Client: The target is a DNA methylase from Gammaproteobacteria, possibly a single domain of it. The site is a patch of helices and loops mixing hydrophobic, polar and charged side chains.

Target: MSKTTSAADLGLTLAPGDEPALFGWFLASYLFGKRISQSIAAQAWTVLYRKYGRDTPRKLLNLSWQQLVNYLGEGHYRRYDESTATRLLEVCRHLQEDYGGSFLKLRDTSADRADFERRLQTLKGVGPKTCEIFMREAGPLLFPD

Starting minibinder: QSSPFEEEINFALLIIRLALNDFAELKEEAEKLSEKEKEEELEDVKSALAFAMAMLDDAYNNQ

Backbone model:
Amino acid sequence: MSKTTSAADLGLTLAPGDEPALFGWFLASYLFGKRISQSIAAQAWTVLYRKYGRDTPRKLLNLSWQQLVNYLGEGHYRRYDESTATRLLEVCRHLQEDYGGSFLKLRDTSADRADFERRLQTLKGVGPKTCEIFMREAGPLLFPD
Amino acid sequence: QSSPFEEEINFALLIIRLALNDFAELKEEAEKLSEKEKEEELEDVKSALAFAMAMLDDAYNNQ
């Protein structure tokens, strides 16, 4: 019933060449895709992306696990902070190692949109819901027709 | 093109809107929630409102 938060709501203007914006939207899709209140997810996103500037996989990887837990806690993301920190670092390592931290490279490596979605879901903790949220806005941009 | 001030206001408004949505959902679902769950949901709403107030304070204090 509640409204779906959009990339524009978060102040993001998505474009294929804007990897930080695409990562910002991925991070939001990850946080909003969990069973937690939307206001808490938005607080955590604001702390990570806007306050501390973690707008690339590499910048998230520059945080220790404990620092990331502390940032999530600053946004009151308390109930799943430790598991989310572990999974986000793993996701960022995967993105960095396999795709150079780039959604464009992930797209260019993928045979088609369905393959891109399958590859996204190989990332730790990225299920159908997170993928659906991400692709709602990024899909048309990365796979225009 | 938003200024830093306008962006902070927009984020505060977003947080407030989401807190009100969460609060409305709590009201609708209260009968299905335990007393502990209701307390936690209320604390989340209060936390979001406090976070938005801090953003507003930052917007004006940094002008």

Consultant: All structures and binding outcomes here are computed predictions, not measurements. The binder has 63 residues and meets the site with two helices. Each candidate edits the best binder so far, called the reference.

Client: Binder Phe51, in helix 2, rests against target Gln43, Thr46 and Val47. Give me a call on p.Phe51Asp: keep, cut, or indifferent?

Consultant: Cut; predicted binding worsens sharply, and no reliable bound arrangement emerges. A short, charged side chain probably cannot cover this partly hydrophobic patch.

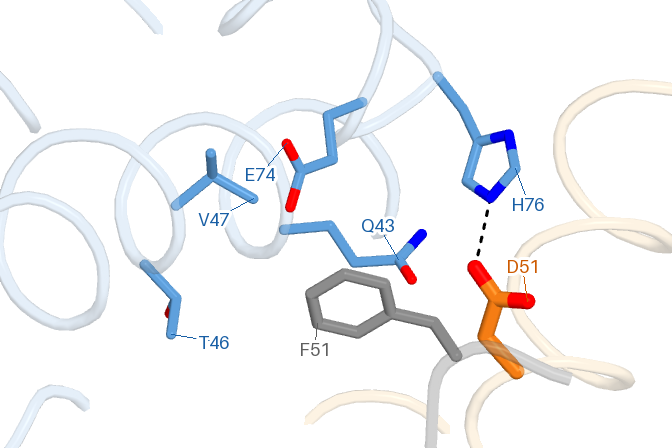
Binder p.Phe51Asp, old side chain gray and new orange, with target Gln43, Thr46 and Val47 in blue. Each close-up shows one of several predicted models, with close polar atoms joined by dashes; only those that persist from model to model count as bonds in the text.

Client: Binder Ser47 touches target His76, while Ala48 grazes target Ser39 and Gln43. How should p.Ser47Asp with p.Ala48Gly rank?

Consultant: Above the reference in predicted binding, so both carry forward. Asp47 keeps the histidine contact and adds a salt bridge to target Arg78. Binder Asp22 shifts its hydrogen bonding from target Ser39 to Ser37. The charge pairing plausibly helps, though neither edit is isolated.

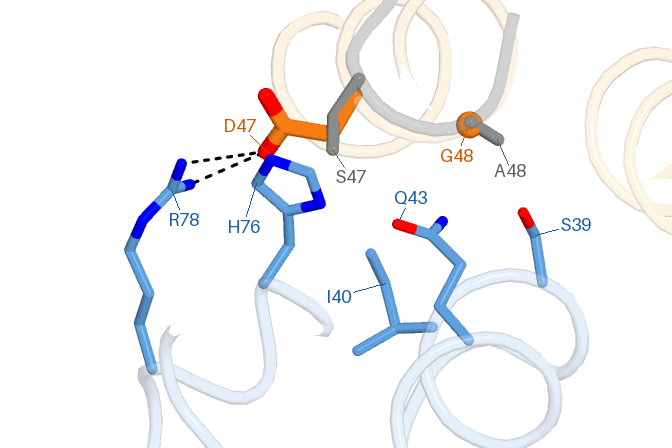
Binder p.Ser47Asp and p.Ala48Gly near target Ser39, Gln43, His76 and Arg78.

Client: Binder Phe11, in helix 1, contacts target Leu10, Trp45 and Arg50. Which binds more tightly, p.Phe11Leu or the reference?

Consultant: The candidate, by a wide predicted margin, and it becomes the reference. Leu11 nestles against target Leu10 and Thr46, and binder Leu14 reaches target Thr5, although binder Glu7 loses its salt bridge to target Arg50. A smaller hydrophobe may let the helix seat better.

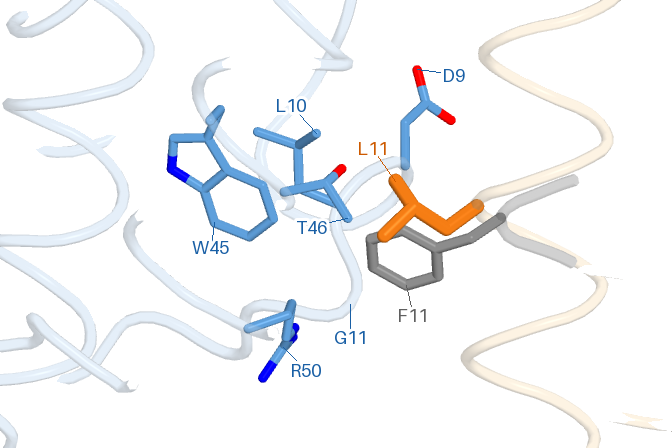
Binder p.Phe11Leu near target Leu10, Trp45, Thr46 and Arg50.

Client: Binder Ala19 brushes target Ser39, Asp47 pairs with target Arg78, and Phe51 now also touches target His76. What are p.Ala19Thr, p.Asp47Gln and p.Phe51His likely to do to binding?

Consultant: Likely diminish it greatly; no dependable complex is predicted. Removing the charge and making the ring more polar could both contribute.

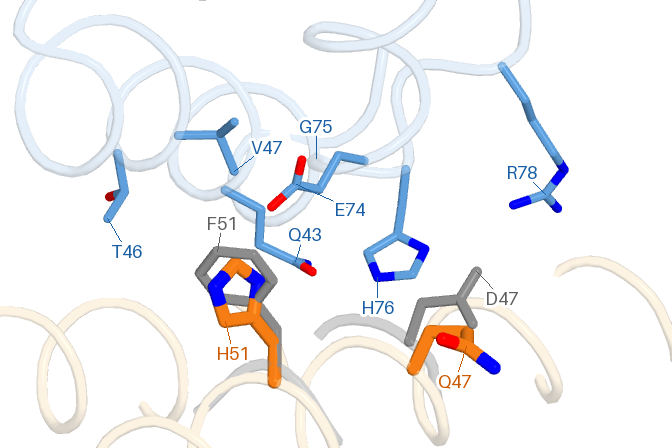
Binder p.Phe51His and p.Asp47Gln near target Val47, His76 and Arg78.

Client: Binder Asn21 and Tyr60, in helices 1 and 2 respectively, lack lasting target contacts. Are p.Asn21Gln and p.Tyr60Arg expected to increase affinity?

Consultant: No; little change is expected, and the reference stays. Gln21 reaches target Met1, apparently to little effect, and Arg60 finds no partner.

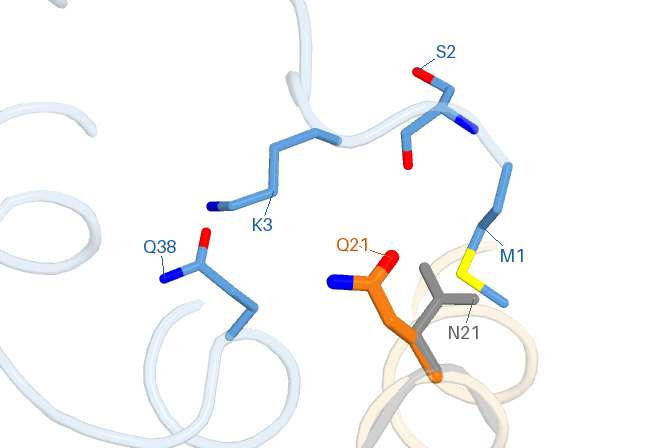
Binder p.Asn21Gln near target Met1, Ser2 and Lys3.

Client: Binder Arg17 lies near the similarly charged target Lys3, Leu18 leans on target Gln38 and Ser39, and Gly48 skims the surface. Would adopting p.Arg17His, p.Leu18Tyr and p.Gly48His improve our hit?

Consultant: No, a major predicted setback, with no convincing placement of the binder. Rings at 18 and 48 may crowd the target helix, outweighing any relief from charge repulsion.

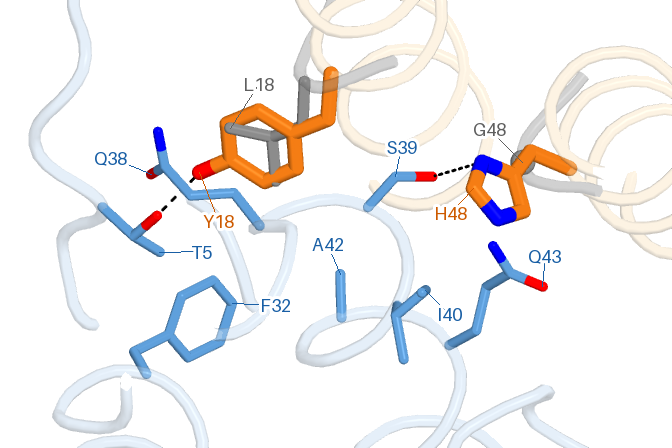
Binder p.Leu18Tyr and p.Gly48His near target Gln38, Ser39 and Gln43.

Client: Binder Gly48 only just meets target Ser39 and Gln43. Your call on p.Gly48Tyr alone?

Consultant: Cut; computed binding is far worse, and the binder's position becomes uncertain. Sparse contact need not mean spare room: this glycine probably faces the target too closely to admit a ring.

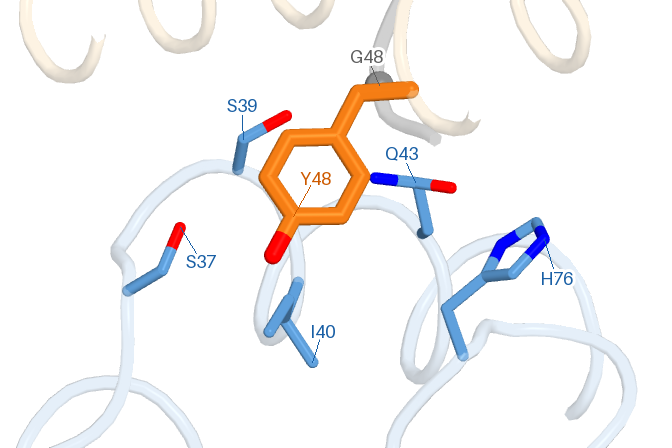
Binder p.Gly48Tyr near target Ser39, Ile40 and Gln43.

Client: Binder Gln1 at the N-terminus, Glu31 in helix 1 and Glu39 in helix 2 have no regular target partners. Where do p.Gln1Pro, p.Glu31Gly and p.Glu39Lys together rank?

Consultant: Above the reference in predicted binding; all three are kept. None of the new residues engages the target steadily, and binder Asp44 loses contact with target Ile40. The contacts don't explain the gain.

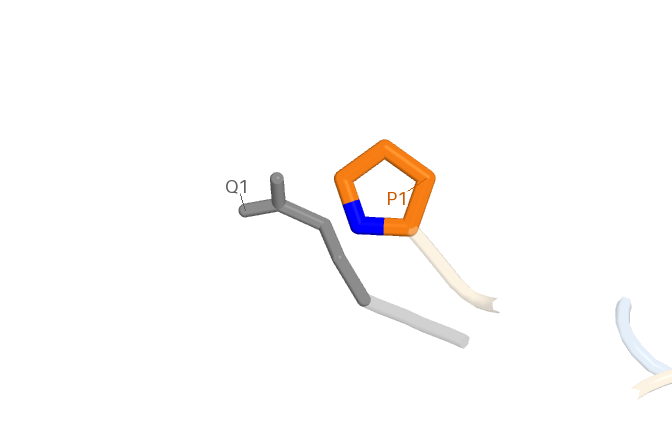
Binder p.Gln1Pro, with no target residue near enough to draw.

Client: Binder Leu11 currently rests on target Leu10. Which binds more tightly, p.Leu11Tyr or the reference?

Consultant: The reference, by far, in the prediction. Tyr11 touches target Leu10, Trp45 and Arg50 and hydrogen-bonds to that leucine's backbone, but binder Leu14 loses target Thr5. The resemblance to phenylalanine suggests that a bulky ring here hinders seating despite its extra contacts.

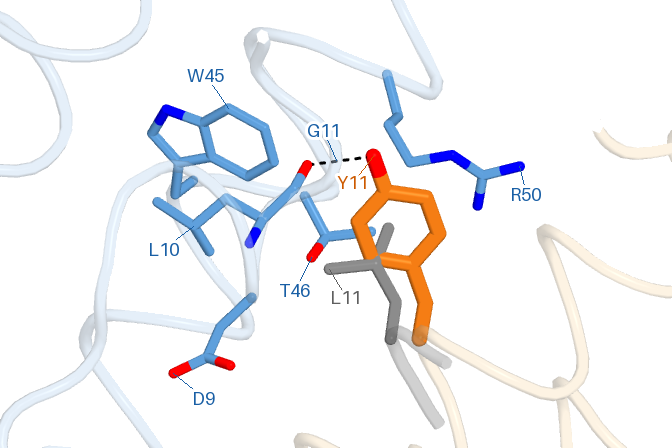
Binder p.Leu11Tyr near target Leu10, Trp45 and Arg50.

Client: In this reference, binder Glu7 again pairs with target Arg50, while Asn21 is unengaged. What are p.Glu7Met and p.Asn21Gln likely to do?

Consultant: Likely nothing to predicted binding, so neither is kept. Met7 lies against the arginine, and Gln21 grazes target Lys3. Either the salt bridge adds little or packing replaces it.

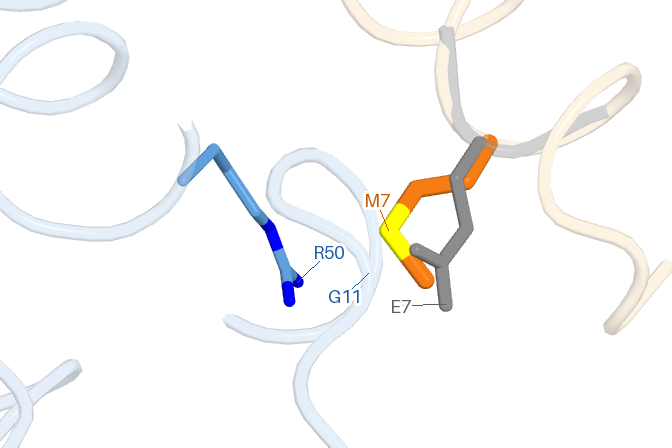
Binder p.Glu7Met near target Gly11 and Arg50.

Client: Binder Leu20, Asn21 and Glu41 are helical residues without persistent target contacts. Should p.Leu20Gly, p.Asn21Gln and p.Glu41Gln increase affinity?

Consultant: No; no real change is expected, and the reference stands. Gln21 brushes target Lys3 and the others remain uninvolved, which probably explains the tolerance.

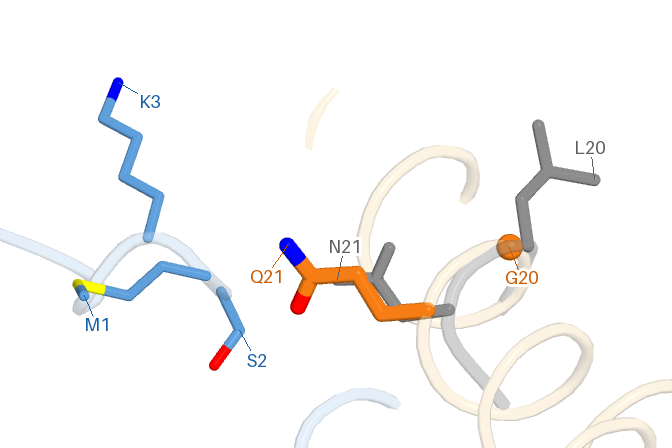
Binder p.Asn21Gln and p.Leu20Gly with target Met1, Ser2 and Lys3.

Client: Binder Asn21 is free, Asp47 engages target His76 and Arg78, and Gly48 skims target Ser39 and Gln43. Would switching to p.Asn21Glu, p.Asp47Tyr and p.Gly48Ala improve our hit?

Consultant: No, a predicted setback. Tyr47 retains the histidine contact and hydrogen-bonds to the backbone of target Glu74; contacts at 21 and 48 are unchanged. But target Arg78 loses its salt bridges to binder position 47 and to binder Glu43, which also holds it in the reference. That is the likeliest cost.

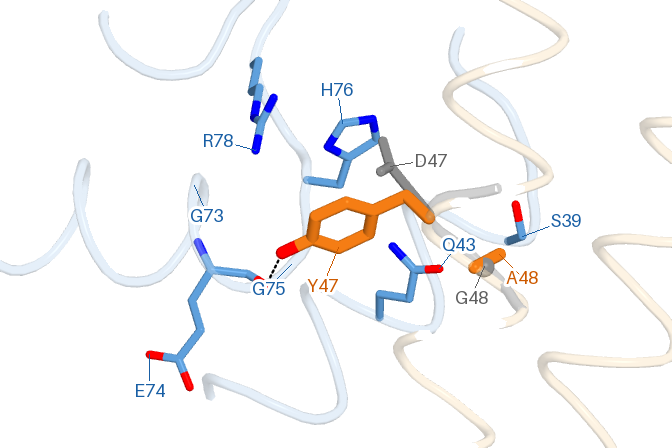
Binder p.Asp47Tyr and p.Gly48Ala near target Gln43, Glu74, His76 and Arg78.

Client: Binder Ile15, in helix 1, sits on target Ala42 and Gln43, while binder Glu7 and Asp47 pair with target Arg50 and Arg78. Keep or cut p.Glu7Leu, p.Ile15Met and p.Asp47Ser?

Consultant: Cut; modelled binding falls steeply. Leu7 touches target Arg50, Met15 keeps isoleucine's partners, and Ser47 hydrogen-bonds to target Gln43. Both arginines lose their salt bridges, which probably hurts, and flexible methionine may also fit less well.

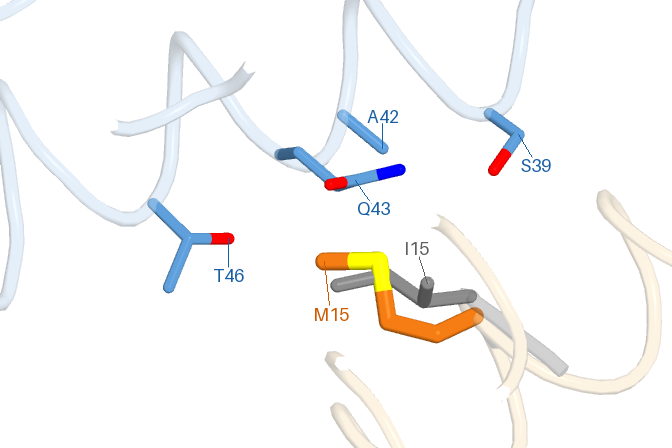
Binder p.Ile15Met near target Ala42 and Gln43.

Client: Neither binder Asn21 nor Lys38, the latter in helix 2, consistently touches the target. How does p.Asn21Gln with p.Lys38Arg rank?

Consultant: Level with the reference in predicted binding, so nothing carries forward. Arg38 stays unengaged, and Gln21 meets target Ser2 and Lys3, presumably too lightly to matter.

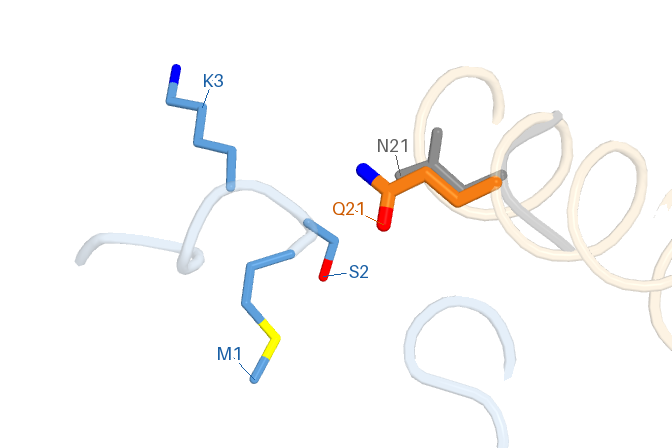
Binder p.Asn21Gln near target Ser2 and Lys3.

Client: Binder Glu7 and Asp47 hold their target arginines, and Ile15 covers target Ala42 and Gln43. Compare p.Glu7His, p.Ile15Leu and p.Asp47Gln with the reference: which binds more tightly?

Consultant: The reference is predicted to, by a large margin. His7 disengages, Leu15 keeps the same neighbors, and Gln47 touches target His76. Target Arg78 loses both acidic partners, and binder Phe51 slips off target His76. Lost charge pairing is again a suspect, though the edits cannot be separated.

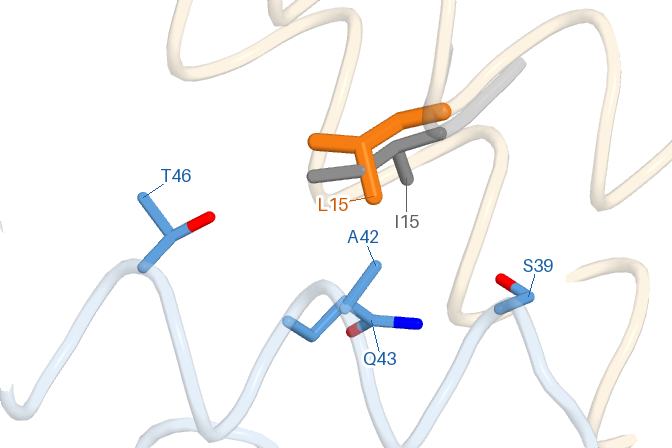
Binder p.Ile15Leu near target Ala42 and Gln43.

Client: Binder Ala19 and Gly48 both graze target Ser39, and Asp22 hydrogen-bonds to target Ser37. What are p.Ala19Ile, p.Asp22Gly and p.Gly48Tyr likely to do to binding?

Consultant: Likely diminish it severely; no trustworthy complex is predicted. Tyr48 alone has that effect, so crowding there may suffice, whatever the other edits contribute.

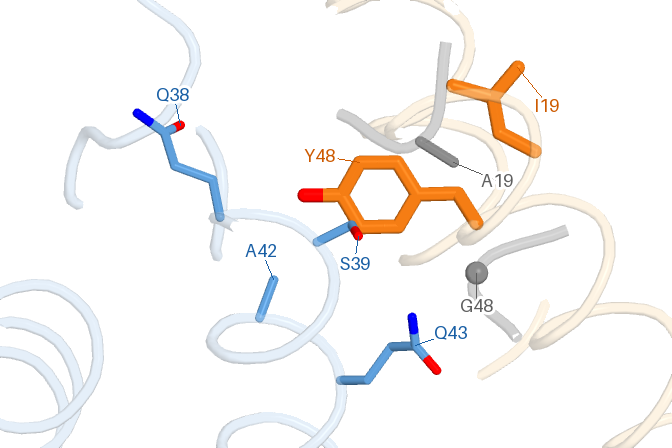
Binder p.Gly48Tyr and p.Ala19Ile near target Ser39, Ala42 and Gln43.

Client: Which design comes out best?

Consultant: The one carrying p.Gln1Pro, p.Phe11Leu, p.Glu31Gly, p.Glu39Lys, p.Ser47Asp and p.Ala48Gly. It is predicted to bind far better than the start, with a confidently modelled interface.

Final sequence: PSSPFEEEINLALLIIRLALNDFAELKEEAGKLSEKEKKEELEDVKDGLAFAMAMLDDAYNNQ

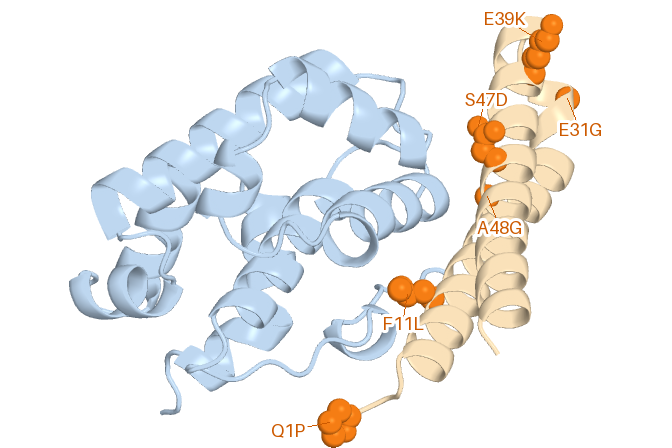
The final complex, target pale blue and binder pale orange, with side chains that differ from the start as orange spheres.

Client: What does this target want from a binder?

Consultant: On helix 1, the predictions favor an aliphatic face: Leu11 on target Leu10, Leu14 on target Thr5 and Asp9, Ile15 on target Ala42 and Gln43, and Leu18 on target Gln38 and Ser39. The clearest preference is leucine over phenylalanine or tyrosine at 11.

On helix 2, they favor hydrophobic Phe51 over target Thr46 and Val47, a tiny residue at binder position 48, and acids facing the target's basic loop: Glu43 and Asp47 toward target Arg78, and Asp44 toward target Arg79. Every candidate that replaces Asp47 fares worse, though always alongside other edits.

Binder Glu7 appears replaceable by methionine, and glutamine at 21 brings no evident gain. The predictions argue against rings at 11 or 48, aspartate at 51, and giving up the negative charge at 47.